The surface covered by this binder was a mostly nonpolar patch of the target, edged with serines and a few acidic side chains. It was built from the chain's first residues, a strand, the start of a helix and a nearby loop. The target was a bacterial transketolase, possibly only one domain of it; the enzyme works in the pentose phosphate pathway. The binder was a nanobody, a single antibody domain whose three variable loops (CDRs) usually do most of the gripping. Everything told here, structures and outcomes alike, was computed by a model judging the interface, not measured at the bench.

Target sequence: MAKGAYILADASDGMPQVILMGSGSEISLCVDAYEQLKSEGIKARVVSMPSWDIFEHQDVAYRNKVLPPQVRARVAVEQASTFGWAQYVGPTGKVVGMKTFGASAPLKELLKKFGFTPDKVVEAAREAIARSK
Starting nanobody: QVQLQESGGGLVQPGGSLRLSCAASGSISSMYNMGWYRQDPGKGRELVALIFDDGSLAYAGSVKGRFTISRDNAKNTVYLEMSSLKPEDTAVYYCNAIYDPYYEGEDQFWGQGTQVTVSS

Folding the sequences together gives this model.
Amino acid sequence: MAKGAYILADASDGMPQVILMGSGSEISLCVDAYEQLKSEGIKARVVSMPSWDIFEHQDVAYRNKVLPPQVRARVAVEQASTFGWAQYVGPTGKVVGMKTFGASAPLKELLKKFGFTPDKVVEAAREAIARSK
Amino acid sequence: QVQLQESGGGLVQPGGSLRLSCAASGSISSMYNMGWYRQDPGKGRELVALIFDDGSLAYAGSVKGRFTISRDNAKNTVYLEMSSLKPEDTAVYYCNAIYDPYYEGEDQFWGQGTQVTVSS
Repeated sequence: MAKGAYILADASDGMPQVILMGSGSEISLCVDAYEQLKSEGIKARVVSMPSWDIFEHQDVAYRNKVLPPQVRARVAVEQASTFGWAQYVGPTGKVVGMKTFGASAPLKELLKKFGFTPDKVVEAAREAIARSK
Repeated sequence: QVQLQESGGGLVQPGGSLRLSCAASGSISSMYNMGWYRQDPGKGRELVALIFDDGSLAYAGSVKGRFTISRDNAKNTVYLEMSSLKPEDTAVYYCNAIYDPYYEGEDQFWGQGTQVTVSS
């Protein structure tokens, strides 16, 4: 049965300090940021969320497994609309979104031009961690 | 039930190359993503590479530039081309697949693993 969200990379002890979320092409940015955070000693988790609707209908045990309530530092990476991510990143989390869309350049070049880089995700992760405590 | 079968592992010297294959018993066109993970004894599985249905890719930092993931939908097979292999790449490599969330049925599948050993 489809679950709507999946842990793709995790802290080695299963206890991340920050959760990075995205879908499809945003996952590459999350993985790059995860690797950079890991090199700095910061434990992270990467969550793929292809369907919020399906995830919302999972039982509490599964939802808490993927998004543990005690992990309040959360960053969502979204290329289109940032609406709706707030329920998953919480008040101390961040959504890294594209401010402008519609240019005809290749996707990777668009992401760089509008500040969708692994460094921005890492910066948002550090800020979310600081704000969560 | 989709089954995933890895092959192509083996013993190789540092700096060498290997190609891993993951054959699926059914169509991979319904899968949201497929990928490779690896596991050392006593550790959890770590991400190596992902390929998504839209063609986007993700790589662990330790393998970026050395490993390439690709797929052949006609053969229902995903590949991991490994080059410039290092002793720290020694692990059991597992293929993973996650179905498109709008299809019913089992959502995640794992292969049984193939051993890669890079002797130092």

Numbering ran sequentially along each chain, so nanobody positions may differ from standard antibody schemes. In the starting model, the binder's CDR2 lay along the target's helix, with Phe52 against target Ile27 and Ala58 against target Ser28 and Val31. Its CDR3 reached the target's first residues, Tyr6, and the loop at Pro50 and Ser51. Framework Lys64 formed a salt bridge with target Asp32.

Trial 1 put leucine in place of Ile98 in CDR3, where the isoleucine had packed against target Tyr6. The variant was a poorer predicted binder, and the starting design remained the running best. Leu98 still packed against Tyr6, so the contacts did not explain the drop.

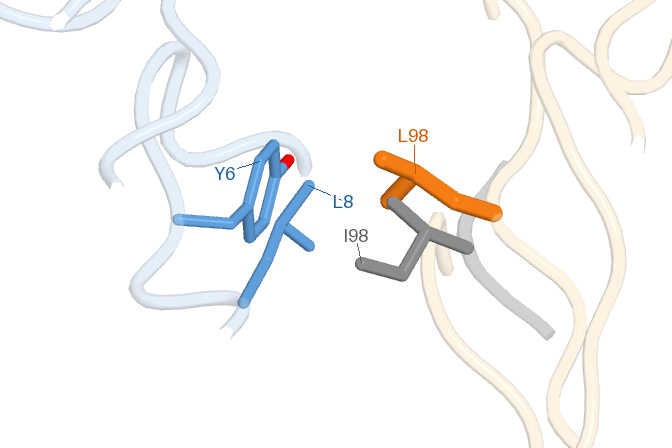
Leucine in place of Ile98, with the old side chain gray, the new one orange, and target Tyr6 and Leu8 blue. In every panel, a dashed line is a polar contact in that particular model; a bond that most other predictions lack is treated as absent in the text.

Trial 2 placed methionine in place of Gly105, a CDR3 residue whose backbone had hydrogen-bonded with the backbone of target Met1. The swap was predicted to be strongly deleterious and was dropped. The model could not place the variant reliably. Glycine has no side chain, so a long one here may have crowded the target's first residues.

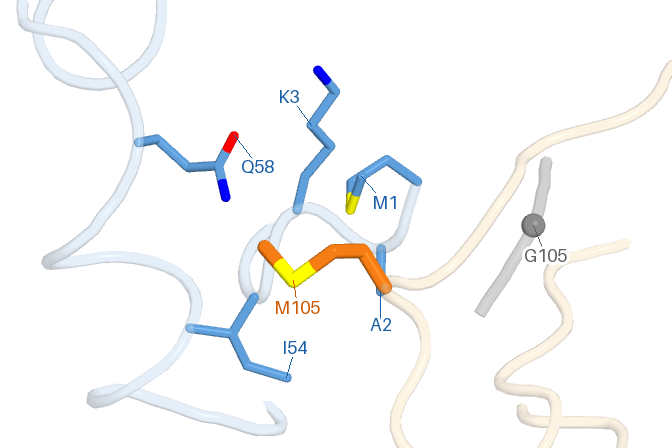
Methionine in place of Gly105, laid onto the earlier design's pose, near target Met1, Ala2, Lys3, Ile54 and Gln58.

Trial 3 combined leucine in place of Asn33, asparagine in place of Ser56, leucine in place of Ile98 and alanine in place of Asp107. Asn33 had made no lasting contact; Ser56 had packed on target Ser25, Ile98 on Tyr6, and Asp107 on Met1, Ala2 and Tyr6. The calculation favored the set, which became the running best. Leu33 grazed target Leu8, Asn56 hydrogen-bonded to Ser25 and Ser28, and Ala107 kept only Ala2. Binder Tyr32 also gained hydrogen bonds to Ser23 and Ser48, and Asp54 one to Ser25. Removing a charge from a largely nonpolar spot at 107 may have helped, but the four swaps could not be separated.

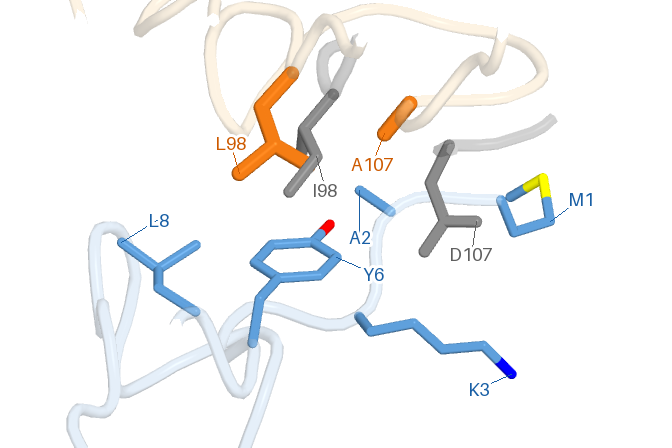
Alanine in place of Asp107 and leucine in place of Ile98, near target Met1, Ala2, Lys3, Tyr6 and Leu8.

Trial 4 tested histidine in place of Ala58 together with methionine in place of Leu98. Ala58 had packed on target Ser28 and Val31, and Leu98 on Tyr6. The pair was a far poorer predicted binder, so the running best stood. No trustworthy arrangement emerged for either new residue. Histidine is bulkier and more polar than alanine and may have fitted badly against the helix, though Met98 could share the blame.

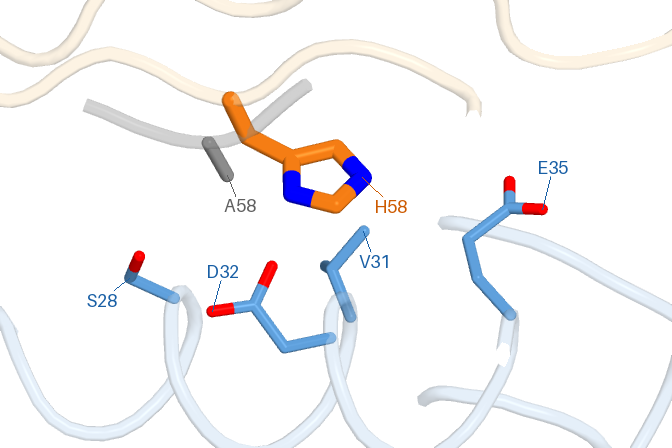
Histidine in place of Ala58, near target Ser28, Val31, Asp32 and Glu35.

Trial 5 brought tryptophan in place of Gly105 and leucine in place of Glu106. Gly105 had lightly touched target Met1 and Ala2, while the Glu106 side chain had hydrogen-bonded to the backbone of Met1. Together they were expected to reduce affinity sharply, and neither was kept. Trp105 packed on target Ile54; Leu106 packed on Pro50 and made a backbone hydrogen bond to Tyr6. Binder Pro101 lost its packing on Pro50, and Ala107 its packing on Ala2. The large tryptophan may have pushed the loop out of place, but the pair left that unproven.

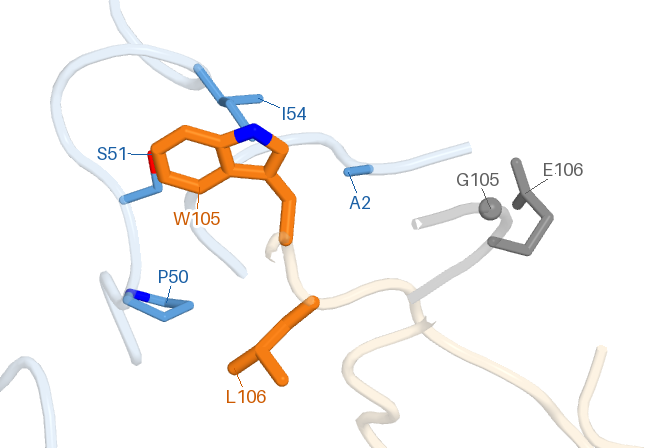
Leucine in place of Glu106 and tryptophan in place of Gly105, with the old binder laid onto the new pose, near target Ala2, Pro50, Ser51 and Ile54.

Trial 6 made four swaps: isoleucine in place of Phe52, aspartate in place of Tyr102, proline in place of Gly105 and proline in place of Ala107. Phe52 had packed on target Ser25 and Ile27, and Tyr102 had hydrogen-bonded to Ser51 and packed on Ile54. Gly105 had brushed Met1 and Ala2, and Ala107 had rested on Ala2. The calculation strongly disfavored the set, and the running best was unchanged. Ile52 kept only Ile27, and Asp102 lost its hold on the target. Pro105 did form a backbone hydrogen bond with Ala2, and Pro107 packed on Met1, Ala2 and Tyr6. Proline restricts the backbone, so two of them may have strained CDR3; the grouping prevented a firmer verdict.

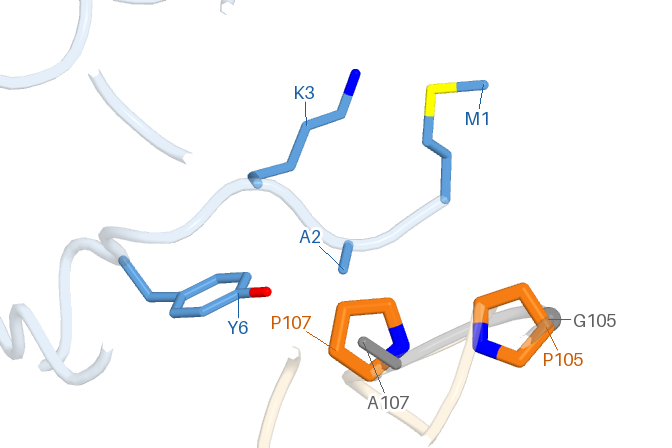
Proline in place of Ala107 and of Gly105, near target Met1, Ala2, Lys3 and Tyr6.

Trial 7 returned asparagine in place of Leu33 and set arginine in place of Tyr102. Leu33 had grazed target Leu8; Tyr102 had hydrogen-bonded to Ser51 and packed on Ile54. This was a much poorer predicted binder, and both swaps were discarded. Neither new side chain held a lasting contact, and Tyr32 lost its hydrogen bond to Ser48. Polar asparagine suits Leu8 less well than leucine does, which may be part of the answer, but the pair was not split.

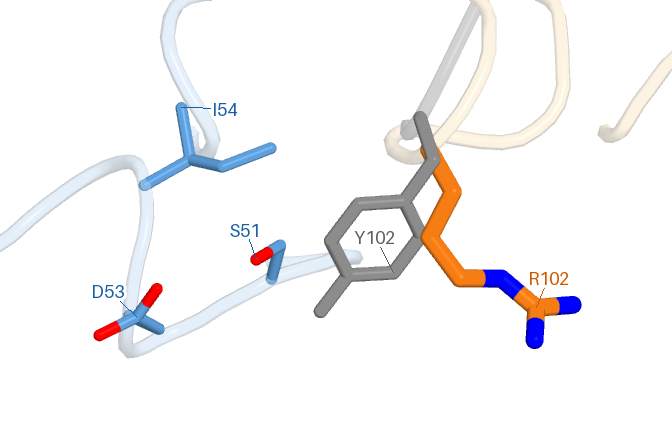
Arginine in place of Tyr102, near target Ser51, Asp53 and Ile54.

Trial 8 paired phenylalanine in place of Tyr32 with aspartate in place of Asn56. Tyr32 had hydrogen-bonded to the backbone of target Ser23 and to Ser48, and packed on Gly24 and Pro50. Asn56 had packed on Ser25 and hydrogen-bonded to it and to Ser28. The pair was predicted to be severely deleterious, leaving the running best in place. Phe32 kept only Gly24, while Asp56 still held Ser25 and gained a salt bridge with target Lys108. Phenylalanine lacks tyrosine's hydroxyl and could not replace its hydrogen bonds, a likely cost, though Asp56 may also have contributed.

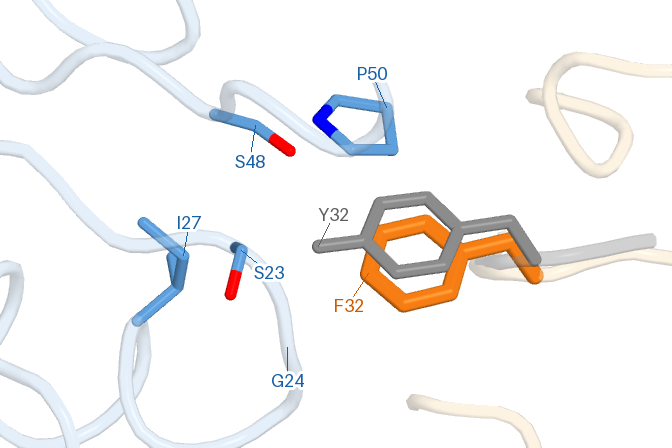
Phenylalanine in place of Tyr32, near target Ser23, Gly24, Ile27, Ser48 and Pro50.

Trial 9 tested aspartate in place of Tyr102 by itself. The tyrosine had hydrogen-bonded to target Ser51 and packed on Ile54. The swap was predicted to be neutral and was not carried forward. Asp102 made no lasting contact, so the model seemed not to depend on the tyrosine's contacts in this background. That also made Asp102 an unlikely sole cause of the collapse in trial 6.

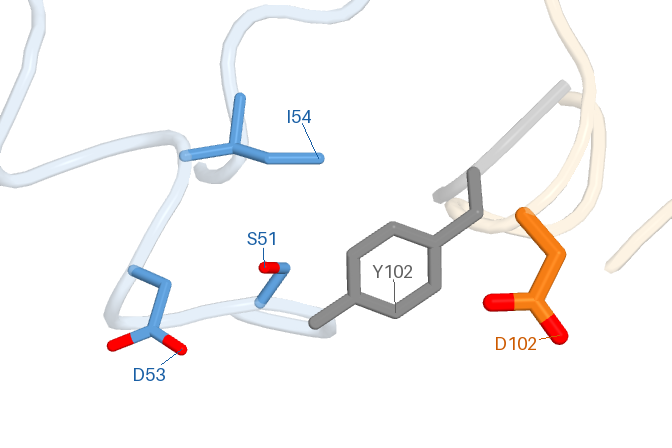
Aspartate in place of Tyr102, near target Ser51, Asp53 and Ile54.

Trial 10 set valine in place of Leu50 and methionine in place of Ala107. Leu50 had lightly touched target Leu8 and Val31, and Ala107 had packed on Ala2. Affinity was expected to fall steeply, and the running best stayed. The modelled interface was too uncertain to read contacts from. Methionine is much longer than alanine and may have had too little room, but Val50 could not be cleared.

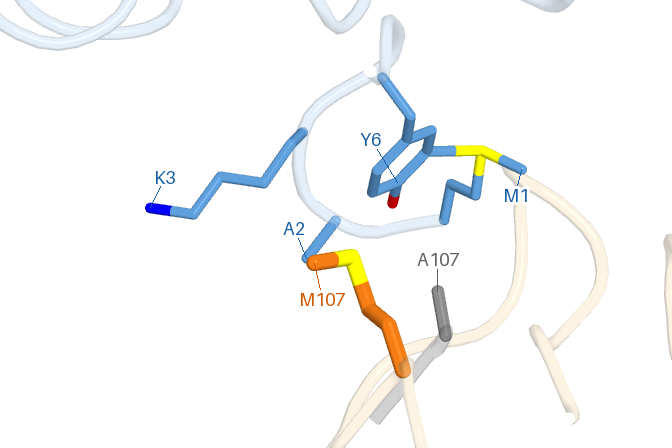
Methionine in place of Ala107, near target Met1, Ala2, Lys3 and Tyr6.

Trial 11 gathered alanine in place of Leu33, isoleucine in place of Leu98, serine in place of Tyr102 and glutamate in place of Ala107. Leu33 had grazed target Leu8, Leu98 had packed on Tyr6, Tyr102 had engaged Ser51 and Ile54, and Ala107 had met Ala2. The set was a poorer predicted binder and went no further. Glu107 packed on target Tyr6 and Tyr62, hydrogen-bonded to Tyr62 and formed a salt bridge with Lys65. Ile98 kept Tyr6, Ser102 only skimmed Ala2, and Ala33 lost Leu8. Hydrogen bonds from Tyr32, Asp54 and Asn56 also disappeared. Alanine's smaller nonpolar surface at 33 may have mattered, but no single swap could be blamed.

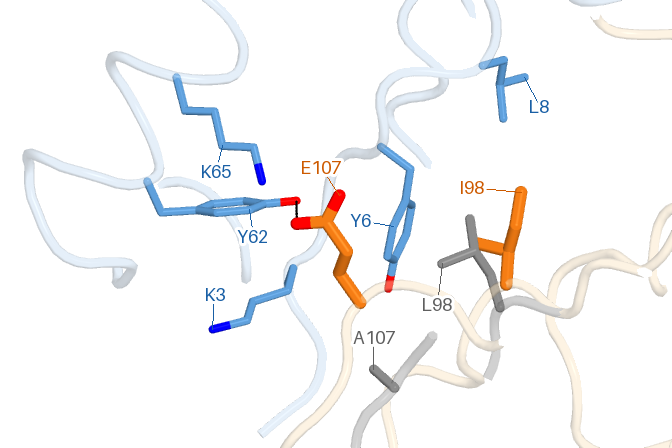
Glutamate in place of Ala107 and isoleucine in place of Leu98, with the old binder laid onto the new pose, near target Lys3, Tyr6, Leu8, Tyr62 and Lys65.

Trial 12 substituted alanine in place of Glu106, whose side chain had hydrogen-bonded to the backbone of target Met1. The calculation saw essentially no difference, and the running best was retained. Ala106 made a backbone hydrogen bond to target Tyr6 and packed on Tyr6 and Pro50. These contacts may have offset the lost one.

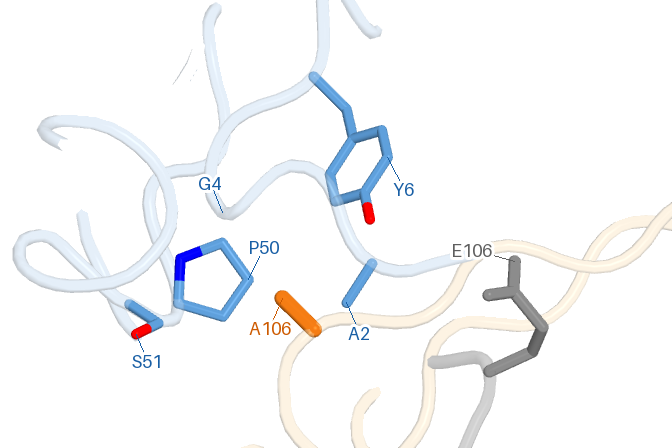
Alanine in place of Glu106, with the old binder laid onto the new pose, near target Ala2, Gly4, Tyr6, Pro50 and Ser51.

Trial 13 introduced arginine in place of Tyr99, a CDR3 residue with no lasting target contact. The swap was predicted to be beneficial and became part of the running best. Arg99 did not touch the target either, and Tyr32 lost its hydrogen bond to the backbone of Ser23. Nothing in the contacts explained the gain.

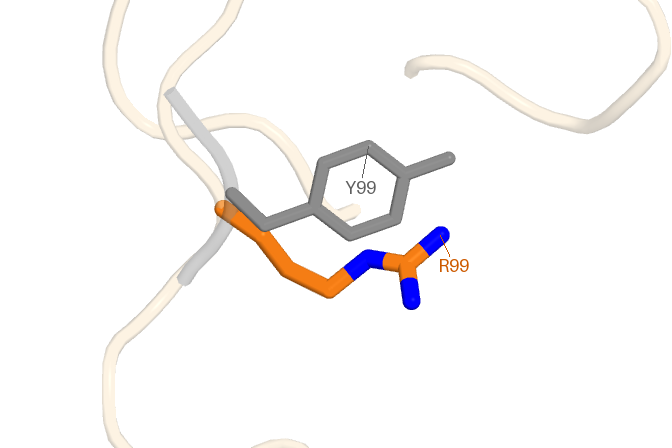
Arginine in place of Tyr99, with no target residue close enough to be drawn.

Trial 14 joined arginine in place of Tyr32 with glycine in place of Leu98. Tyr32 had hydrogen-bonded to target Ser48 and packed on Pro50, and Leu98 had packed on Tyr6. The variant was a drastically poorer predicted binder, and the running best held. Its placement was unreliable at both positions. Glycine offers no side chain to cover Tyr6, one plausible loss, but Arg32 was changed alongside it.

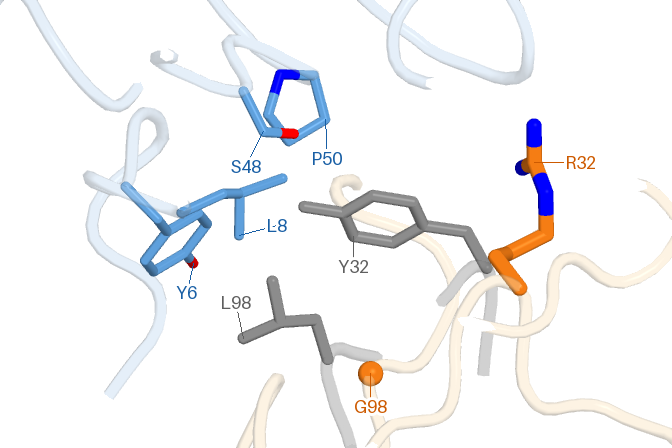
Arginine in place of Tyr32 and glycine in place of Leu98, near target Tyr6, Leu8, Ser48 and Pro50.

Trial 15 used serine in place of Asn56 and serine in place of Ala107. Asn56 had packed on target Ser25 and hydrogen-bonded to its side chain and backbone; Ala107 had packed on Ala2. The pair was disfavored by the calculation and not adopted. Ser56 kept only the packing, while Ser107 gained hydrogen bonds to Tyr6 and to the backbone of Ala2. With polar contacts both won and lost, the cause stayed unclear.

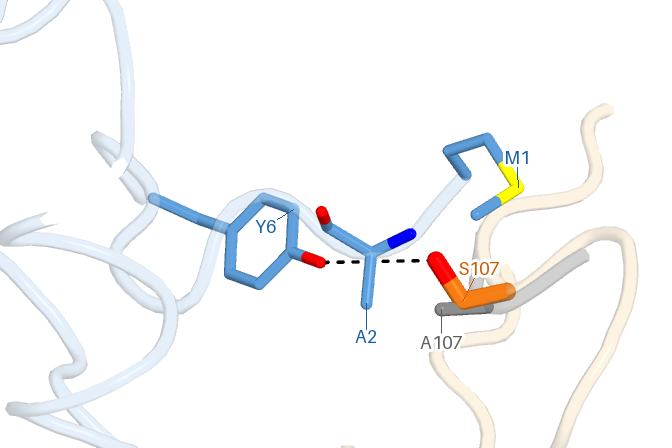
Serine in place of Ala107, near target Met1, Ala2 and Tyr6.

Trial 16 set tryptophan in place of Phe52 and threonine in place of Asn56. Phe52 had packed on target Gly24, Ser25 and Ile27; Asn56 had packed on Ser25 and hydrogen-bonded to it. The pair was expected to enhance affinity and became the running best. Trp52 packed on Ser25, Ile27 and Ser28, Thr56 kept its packing on Ser25, and Tyr102 regained contacts with Ser51 and Ile54. Tryptophan's larger aromatic surface may suit the helix, though Thr56 arrived with it.

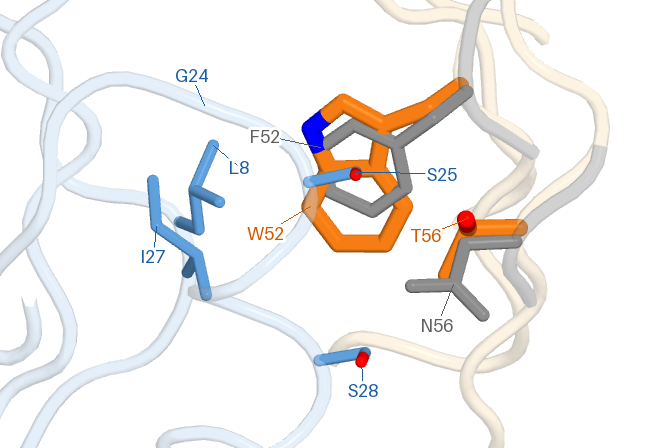
Tryptophan in place of Phe52 and threonine in place of Asn56, near target Leu8, Gly24, Ser25, Ile27 and Ser28.

Trial 17 combined glutamine in place of Leu50, tyrosine in place of Trp52, valine in place of Thr56 and alanine in place of Leu98. Leu50 had skimmed target Leu8 and Val31, Trp52 had covered Ser25, Ile27 and Ser28, Thr56 had packed on Ser25, and Leu98 on Tyr6. The set was predicted to be highly deleterious and was rejected. None of the four could be placed with confidence. Polar glutamine is a poor match for Leu8 and Val31, one possible cause among four.

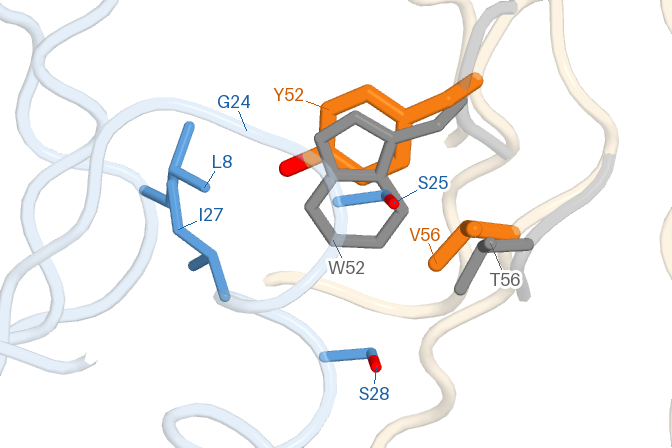
Tyrosine in place of Trp52 and valine in place of Thr56, laid onto the earlier design's pose, near target Leu8, Gly24, Ser25, Ile27 and Ser28.

The overall best was therefore the design from trial 16, a far better predicted binder than the start. It carried Leu33, Trp52, Thr56, Leu98, Arg99 and Ala107, and its modelled interface was confident.

Best design: QVQLQESGGGLVQPGGSLRLSCAASGSISSMYLMGWYRQDPGKGRELVALIWDDGTLAYAGSVKGRFTISRDNAKNTVYLEMSSLKPEDTAVYYCNALRDPYYEGEAQFWGQGTQVTVSS

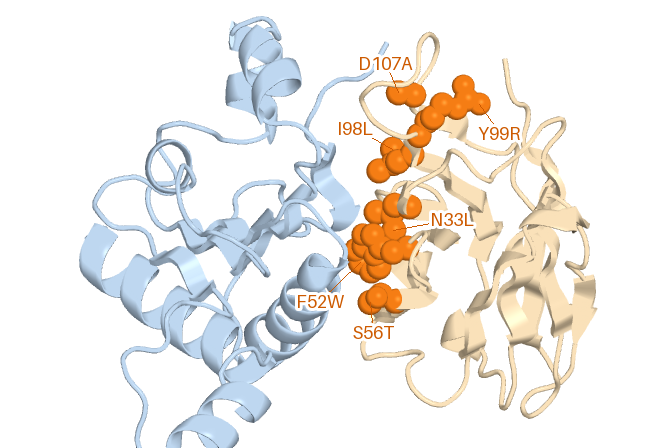
The whole final complex, with the target pale blue, the binder pale orange, and the side chains that differ from the start shown as orange spheres.

What this target wanted, as far as the predictions go, was a nonpolar CDR2 face with small polar contacts beside it. They favored a broad aromatic at 52 over the target's Ser25, Ile27 and Ser28, and a small threonine at 56, though these two were credited only together. Leucine at 50 and alanine at 58 were best left alone, since every set that changed them failed. Asp54, bonded to target Ser25, and Lys64, paired with target Asp32, looked useful but were never varied.

In CDR1, the predictions favored tyrosine at 32, which could both pack on target Pro50 and hydrogen-bond to Ser48, and leucine at 33 against Leu8. Support for both came only from grouped swaps.

In CDR3, glycine at 105 had the clearest case: methionine failed there alone, and tryptophan and proline failed in company. Alanine at 107 was the safest choice beside target Ala2, as larger, charged, rigid and even slightly more polar replacements all sat in disfavored sets. Position 98 called for a branched nonpolar side chain against Tyr6, but the choice between leucine and isoleucine remained open. Positions 102 and 106 had some freedom, each tolerating one single swap, while arginine at 99 helped for reasons the contacts did not show. Above all, the predictions warned against bulk at 105 and against judging a swap by its new contacts alone: several variants gained hydrogen bonds or salt bridges and still fared worse.